Designing a minibinder against an OmpA-like domain-containing protein

The chemical problem at this site is its mixed character. The target, an OmpA-like domain-containing protein from Gammaproteobacteria, presents leucines and aromatic rings alongside basic side chains and polar loops. Burying nonpolar surface is generally favorable, but any polar group buried with it gives up its water and needs a new partner. The binder facing that trade is a helical miniprotein of 63 residues.

Target sequence: MLKHIFKTACLLLALTTLSASMSLGQLNYKQARMLKQEGFSLTSEGWSLGLPEKLLFGFDQAEIQAHNQQALQQLSSKLLKYKLDKVKIIGHSDNVGDLTYNLKLSGERAENVAQIFMQQGFRPNHLQVIPRGAEQPLVPNTSPENRAMNQRVNVVIVP

Starting binder sequence: MDESESVSFYSYLRIFERLGASSPEAWREIKRKYPGVDDEMIRFFAELYEELERRRRRREGRA

A model of the two together, with the target as the first chain:
Amino acid sequence: MLKHIFKTACLLLALTTLSASMSLGQLNYKQARMLKQEGFSLTSEGWSLGLPEKLLFGFDQAEIQAHNQQALQQLSSKLLKYKLDKVKIIGHSDNVGDLTYNLKLSGERAENVAQIFMQQGFRPNHLQVIPRGAEQPLVPNTSPENRAMNQRVNVVIVP
Amino acid sequence: MDESESVSFYSYLRIFERLGASSPEAWREIKRKYPGVDDEMIRFFAELYEELERRRRRREGRA
């Protein structure tokens, strides 16, 4: 009887779908509402906040400006208050200039954001710093405006 | 009251998958099973569920 094979295939498909839904579904209403209020969006990678690099850093610099340090401190403290103590911090760049340099700068920028999170109480092994360079553009790198949008740091919640 | 806000999205998903996110039956079942959950909480997760279903269908229905 093929019913058992069909039921097994359906269970395997449901398990893979459920596993993805369980990761996104572990947040409660209080947590999900707070993330949405802070500007996080639900993506295929989870709840993600994009931080434009021109707002955080000076031109060609990885140092976070003093005003933005306070904003990041407040964000990281709120995440901890809501028991969201695991994140990925992903650095992105546009596609202009040296690829190796862009990967290095995007990584340094992500690391500097992570250091603020650690100063507020995130444990180092709960932070994953991921330099992506130009590998995952948000928009096509076809204009100065689009390239500026691709220069970002993403904070992704890991439930 | 605080317990109602601690109900995870996964708990809503189980009921939505069985009864439909817009179903009055689903909303009554959620309120019965999780005392203190109100319409605002159910609507928030119902909208999120429907957005996730639209994304799933787009990935699967492109063929």

All the structures and outcomes here are predictions from a structural model, plausible but untested by experiment. Each candidate is made from the running best and compared with it, and substitutions always refer to the binder. The first running best is the starting design, which the model cannot place on the target with confidence.

1. M41V scores below the starting design. It replaces a flexible methionine in the binder's fourth helix with a shorter, beta-branched valine. Valine generally suits a helix less well, which may contribute, but neither design docks reliably enough for contacts to explain the result.

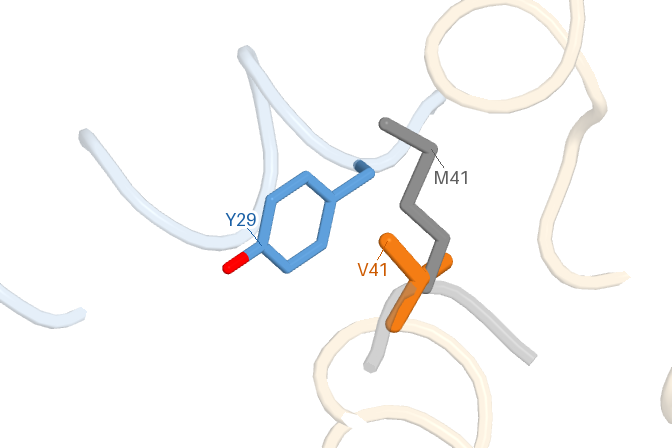
M41V is shown near target Tyr29, with the old side chain in gray, the new one in orange and the target in blue. Only one of the repeated predictions is pictured each time, with dashes for its possible hydrogen bonds; a bond that most other predictions lack is treated as absent in the text.

2. F9H also comes in below the start. Histidine keeps a flat ring at this position in the binder's second helix while making it smaller and more polar. The binder's placement remains uncertain, so the loss cannot be traced to a particular interaction.

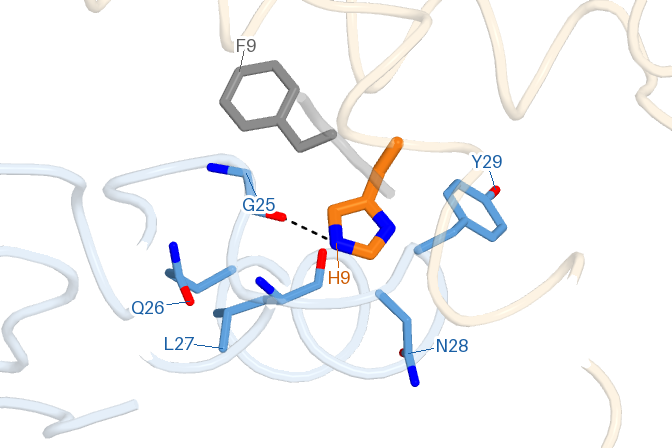
F9H is shown with target Gly25, Gln26, Leu27, Asn28 and Tyr29, the old binder laid onto the new pose.

3. S6H with L48P, in the first and fourth helices respectively, scores below the running best. There are no dependable contacts to compare. Proline lacks the amide hydrogen that a helix uses for hydrogen bonding, making it a reasonable suspect, although its effect is not separated from the histidine's.

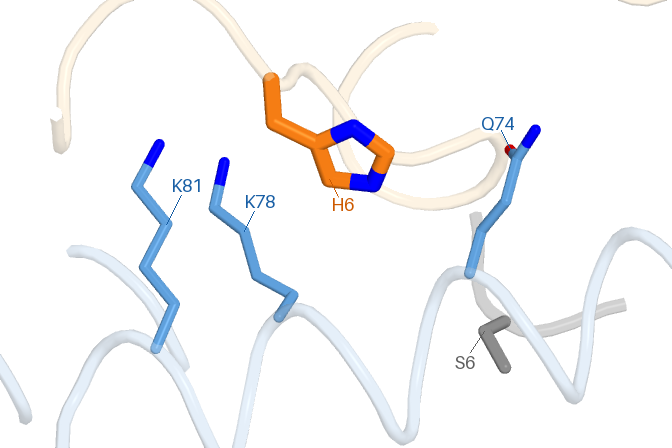
S6H is shown with target Gln74, Lys78 and Lys81, the old binder laid onto the new pose.

4. E5Y and F45R together land below the running best. The first helix trades an acid for an aromatic ring, and the fourth trades a ring for a positive charge. The model still finds no convincing arrangement, leaving the cause open.

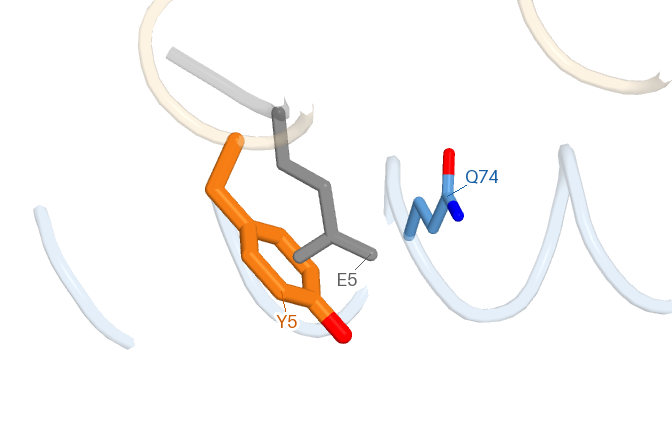
E5Y is shown with target Gln74, the old binder laid onto the new pose.

5. E40Y scores below the running best. Putting a bulky phenol in place of a fourth-helix carboxylate does not settle the binder on the target, and no trustworthy contact accounts for the drop.

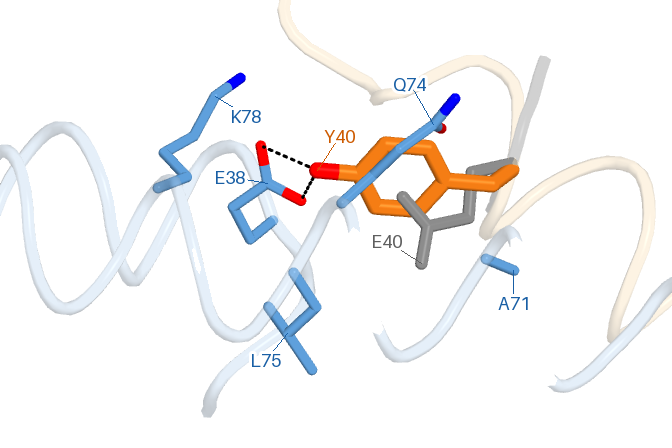
E40Y is shown with target Glu38, Ala71, Gln74, Leu75 and Lys78, the old binder laid onto the new pose.

6. With F9N, the candidate falls below the running best, which is still the starting design. Docking again stays unresolved. Asparagine and histidine are both more polar than phenylalanine, so the two results suggest that polarity is unwelcome at binder position 9.

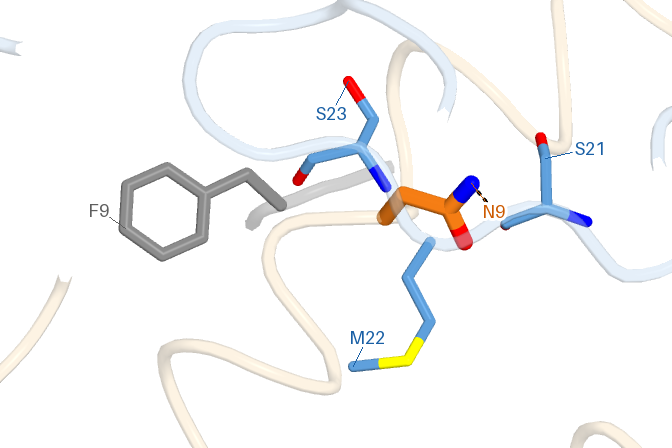
F9N is shown with target Ser21, Met22 and Ser23, the old binder laid onto the new pose.

7. S4A with L52F scores above the running best, and both substitutions are carried forward. The binder now has a well-defined placement. Its Phe52, in the fourth helix, rests against the target loop of Leu42, Thr43 and Ser44, while Ala4 in the first helix makes no consistent contact. A broad ring plausibly covers that loop better than leucine can. However, alanine may also help by stabilizing its helix, so the credit belongs to the pair.

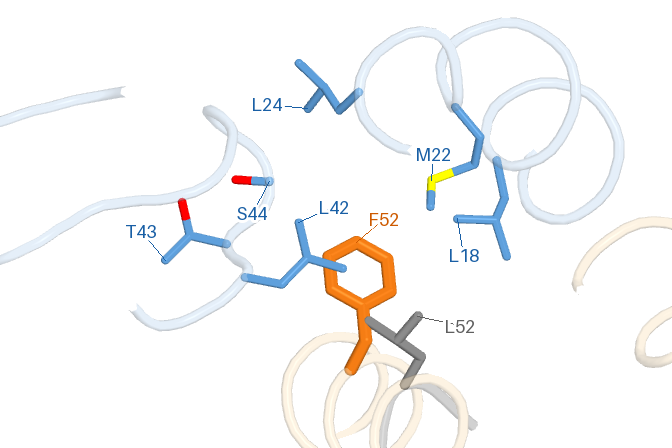
L52F is shown with target Leu18, Met22, Leu24, Leu42, Thr43 and Ser44.

8. F9I drops far below the new running best. Before the change, binder Phe9 forms backbone-to-backbone hydrogen bonds with target Gly25 and Leu27 and packs against Gly25 and Leu42. With isoleucine, the model can no longer position the binder reliably. Since isoleucine is also hydrophobic, shape seems to matter: a flat ring can lie close to a glycine in a way that a branched side chain may not.

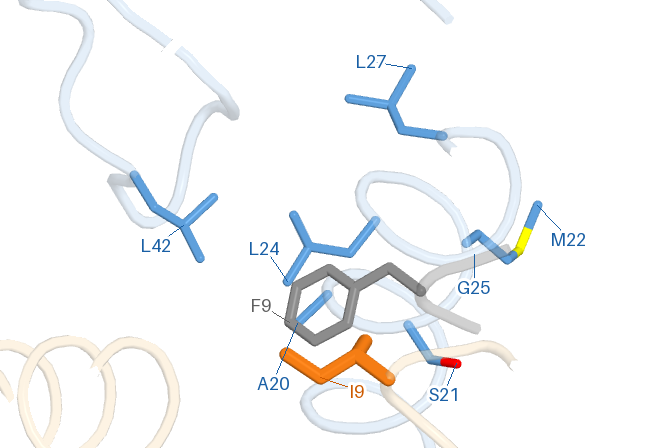
F9I is shown with target Ala20, Ser21, Met22, Leu24, Gly25, Leu27 and Leu42.

9. V7M scores below the running best. Binder Val7, in the loop between the first two helices, only grazes target Asn28 and Tyr29, yet methionine leaves the docking uncertain. Such light contacts do not explain the loss. Perhaps the beta-branched valine restrains the binder's loop better than an unbranched chain does.

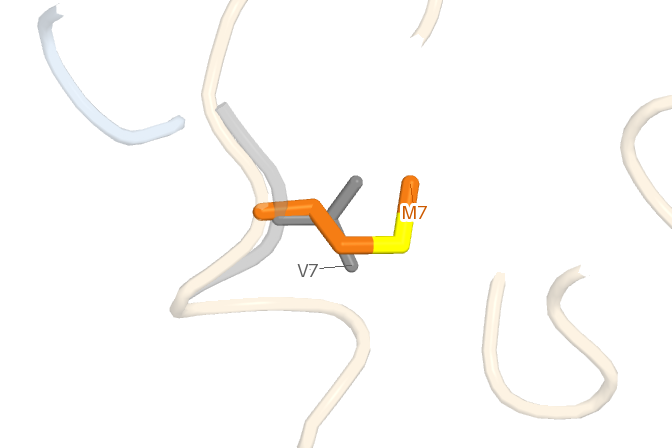
V7M is shown with no target residue close enough to be drawn.

10. V7I plus R56E comes out above the running best, and both are kept. Binder Ile7 brushes target Asn28 and Tyr29 just as valine does, and it preserves the beta branch. In the fourth helix, Arg56 has no steady partner, whereas Glu56 lightly touches target Ser44. These small differences hardly account for the gain, which might instead reflect loop shape or reduced repulsion in the binder's arginine-rich tail.

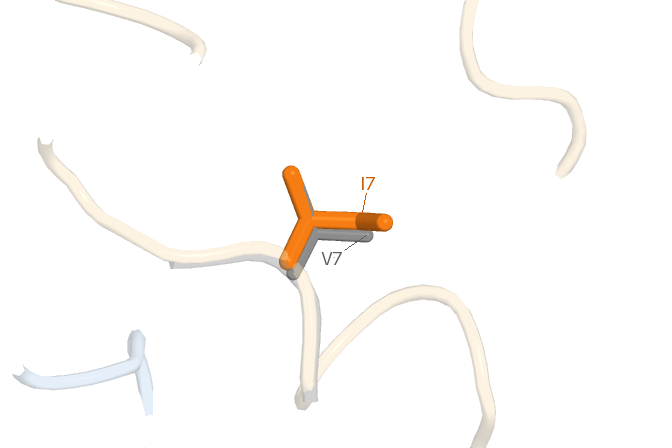
V7I is shown with no target residue near enough to appear.

11. E5K combined with F9R scores far below the running best. Binder Glu5 ordinarily lies against target Tyr29 and shares a backbone hydrogen bond with it, while Phe9 engages target Gly25, Leu27 and Leu42. With both positions positively charged, no reliable complex emerges. Losing the ring could be enough, given the other results at position 9, but the lysine's share is unknown.

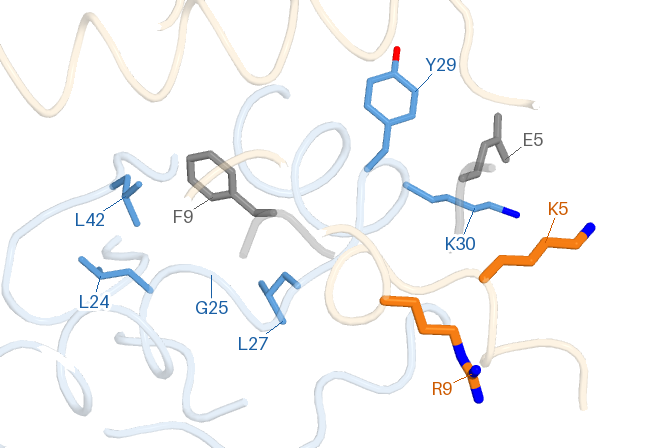
F9R and E5K are shown with target Leu24, Gly25, Leu27, Tyr29, Lys30 and Leu42, the variant laid onto the earlier design's pose.

12. Y10A scores above the running best and replaces it. Binder Tyr10, in the second helix, packs against target Met22 and Gly25 and makes a backbone hydrogen bond to Gly25. Alanine gives up Met22 but retains both the bond and the packing at Gly25. The useful interaction therefore appears to be the close approach of the main chain, which a small, helix-favoring residue may support more easily.

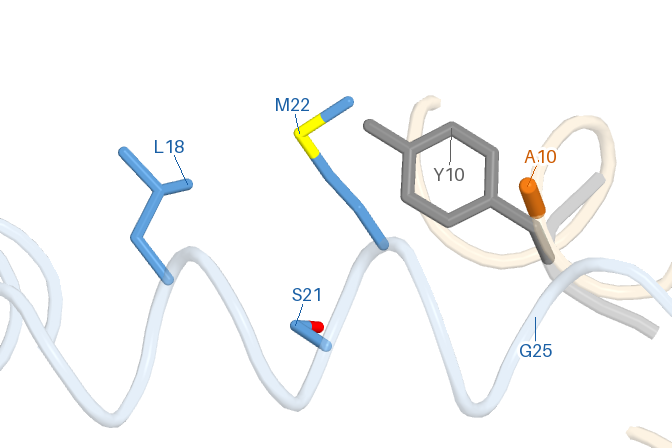
Y10A is shown with target Leu18, Ser21, Met22 and Gly25.

13. F9S puts the candidate far below the running best. The binder shifts on the target. Its Ser9 keeps the main-chain bond to target Leu27, adds a hydrogen bond to that residue's backbone and contacts target Leu24, as binder Leu13 now does too. However, position 9 loses its hold on target Gly25 and Leu42, and binder Ala10 loses its bond to Gly25. The ring probably helps keep the two backbones aligned, and the new contacts do not make up for it.

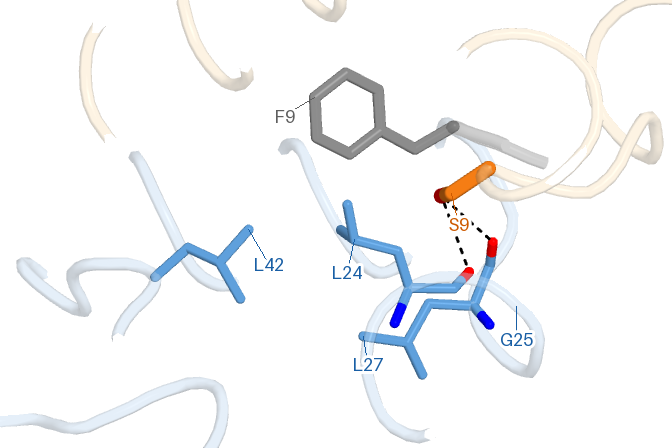
F9S is shown with target Leu24, Gly25, Leu27 and Leu42.

14. E5D with S8P scores about level with the running best and is not carried forward. The shorter binder Asp5 keeps the backbone hydrogen bond to target Tyr29 but no longer packs against it. In the binder's loop, Pro8 skims target Gly25 through Asn28 much as serine does. Both changes seem tolerated, unless one offsets the other.

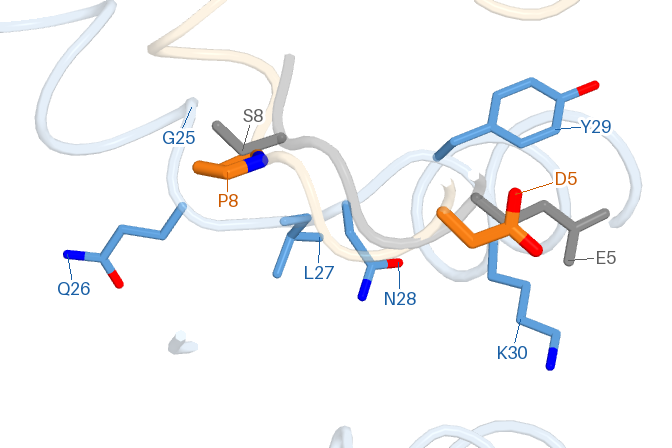
E5D and S8P are shown with target Gly25, Gln26, Leu27, Asn28, Tyr29 and Lys30.

15. L13W lifts the candidate above the running best and is retained. Binder Leu13, a turn along the second helix from Phe9, scarcely reaches target Ser21. Tryptophan packs against both Ser21 and Leu24. The larger indole likely spans a gap that leucine leaves open and covers nonpolar target surface, and here the gain can be assigned to a single substitution.

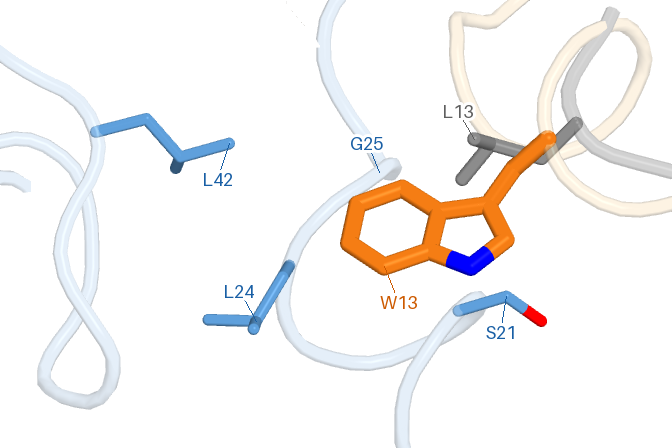
L13W is shown with target Ser21, Leu24, Gly25 and Leu42.

16. E5D paired with M41Q scores below the running best. This time binder Asp5 leaves target Tyr29, making a backbone hydrogen bond to Asn28 and both packing and a salt bridge with Lys30. Binder Gln41 still lies against Tyr29, as methionine does, but binder Glu40 loses its hydrogen bond to that tyrosine. The salt bridge apparently fails to repay the disruption around Tyr29. The earlier level result with E5D casts some suspicion on glutamine, though neither change is tested alone.

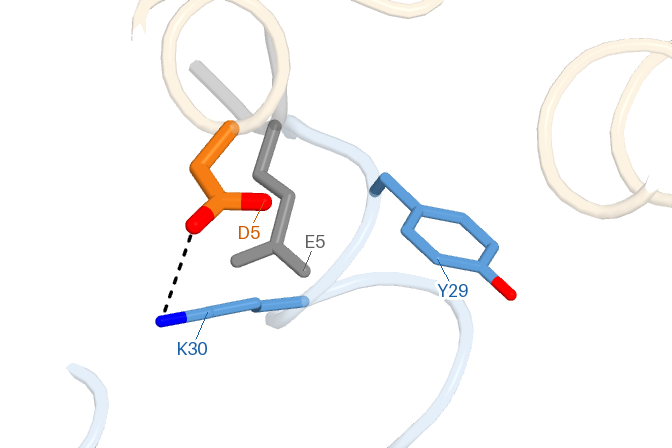
E5D is shown with target Tyr29 and Lys30.

17. F45W and R55I, both in the fourth helix, score far below the running best. Binder Trp45 keeps phenylalanine's contacts with target Tyr29 and Ala32 and adds Asn28. Ile55 only grazes target Leu42, having no side-chain donor to replace arginine's hydrogen bond to that backbone. The bond from binder Glu40 to Tyr29 also disappears. Lost hydrogen bonding may outweigh the extra packing, with either substitution potentially responsible.

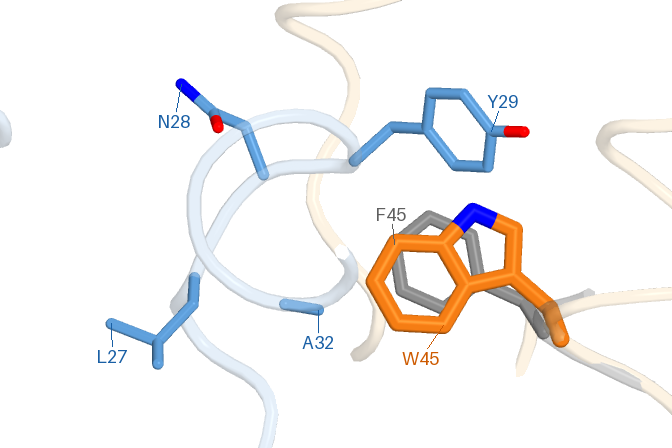
F45W is shown with target Leu27, Asn28, Tyr29 and Ala32.

18. L48F with R55W also falls far below the running best. Beforehand, binder Leu48 nestles against target Leu42 and Trp47, and binder Arg55 bonds to the Leu42 backbone. With aromatic rings at both positions, the placement becomes unreliable. Crowding at 48, loss of the arginine's bond, or both could be the reason.

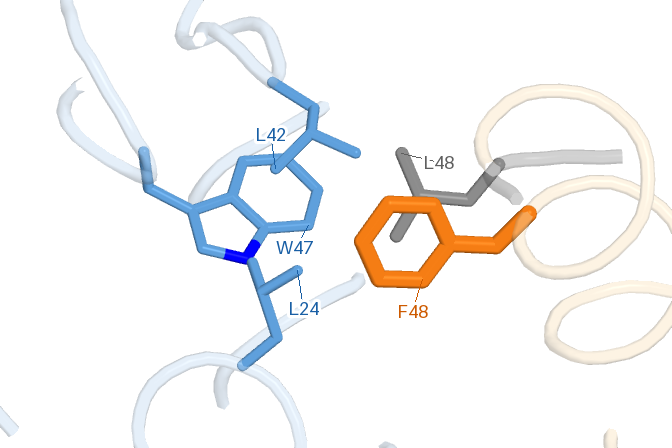
L48F is shown with target Leu24, Leu42 and Trp47.

19. E5R with M41R scores far below the running best. Binder Glu5 and Met41 both pack against target Tyr29, and once they become arginines the model finds no convincing docking. Disturbed packing and repulsion from nearby target Lys30 and Arg33 are plausible causes, but this pair cannot distinguish them.

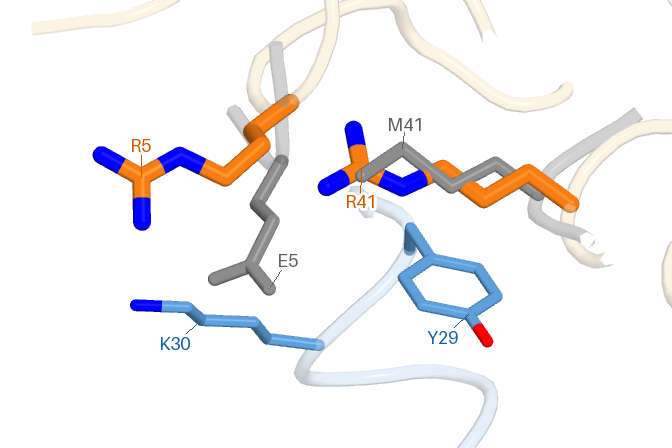
E5R and M41R are shown with target Tyr29 and Lys30.

The best design overall is candidate 15, which carries S4A, V7I, Y10A, L13W, L52F and R56E. It scores far above the start, and its interface is predicted with confidence.

Final binder sequence: MDEAESISFASYWRIFERLGASSPEAWREIKRKYPGVDDEMIRFFAELYEEFERRERRREGRA

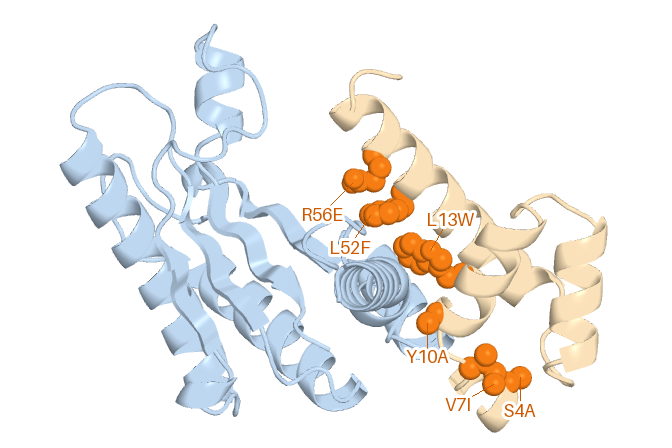
The whole final complex is shown with the target in pale blue, the binder in pale orange and the side chains that differ from the start as orange spheres.

So what does this target want from a binder? The predictions favor backbone pairing with the target stretch from Gly25 to Tyr29, supplied by binder Glu5, Phe9 and Ala10. Position 9 has the clearest preference, with phenylalanine scoring above every replacement tried. Beside it, the model prefers a small alanine at 10 and a large tryptophan at 13, which reaches target Ser21 and Leu24. A beta-branched residue appears to suit binder position 7.

The binder's fourth helix carries the rest of the modelled interface. Its hydrophobic Met41, Phe44 and Phe45 gather around target Tyr29, with Phe44 extending to target Ala32, Arg33 and Lys36. Binder Leu48 meets target Leu42 and Trp47, and the Phe52 ring covers target Leu24 and Leu42 through Ser44. Polar links accompany this packing: binder Glu40 hydrogen-bonds to Tyr29, Glu51 forms a salt bridge with Lys36, and Arg55 bonds to the Leu42 backbone. Support for these choices is less direct, since most substitutions here come in pairs and Phe44 and Glu51 are never varied.

The predictions argue against removing the binder's Phe9 ring, placing positive charges at 5 and 41 together, and enlarging 45 or 48 while giving up Arg55. They favor added bulk where a side chain falls short of the target, provided the backbone pairing and the hydrogen bonds around target Tyr29 and Leu42 stay intact.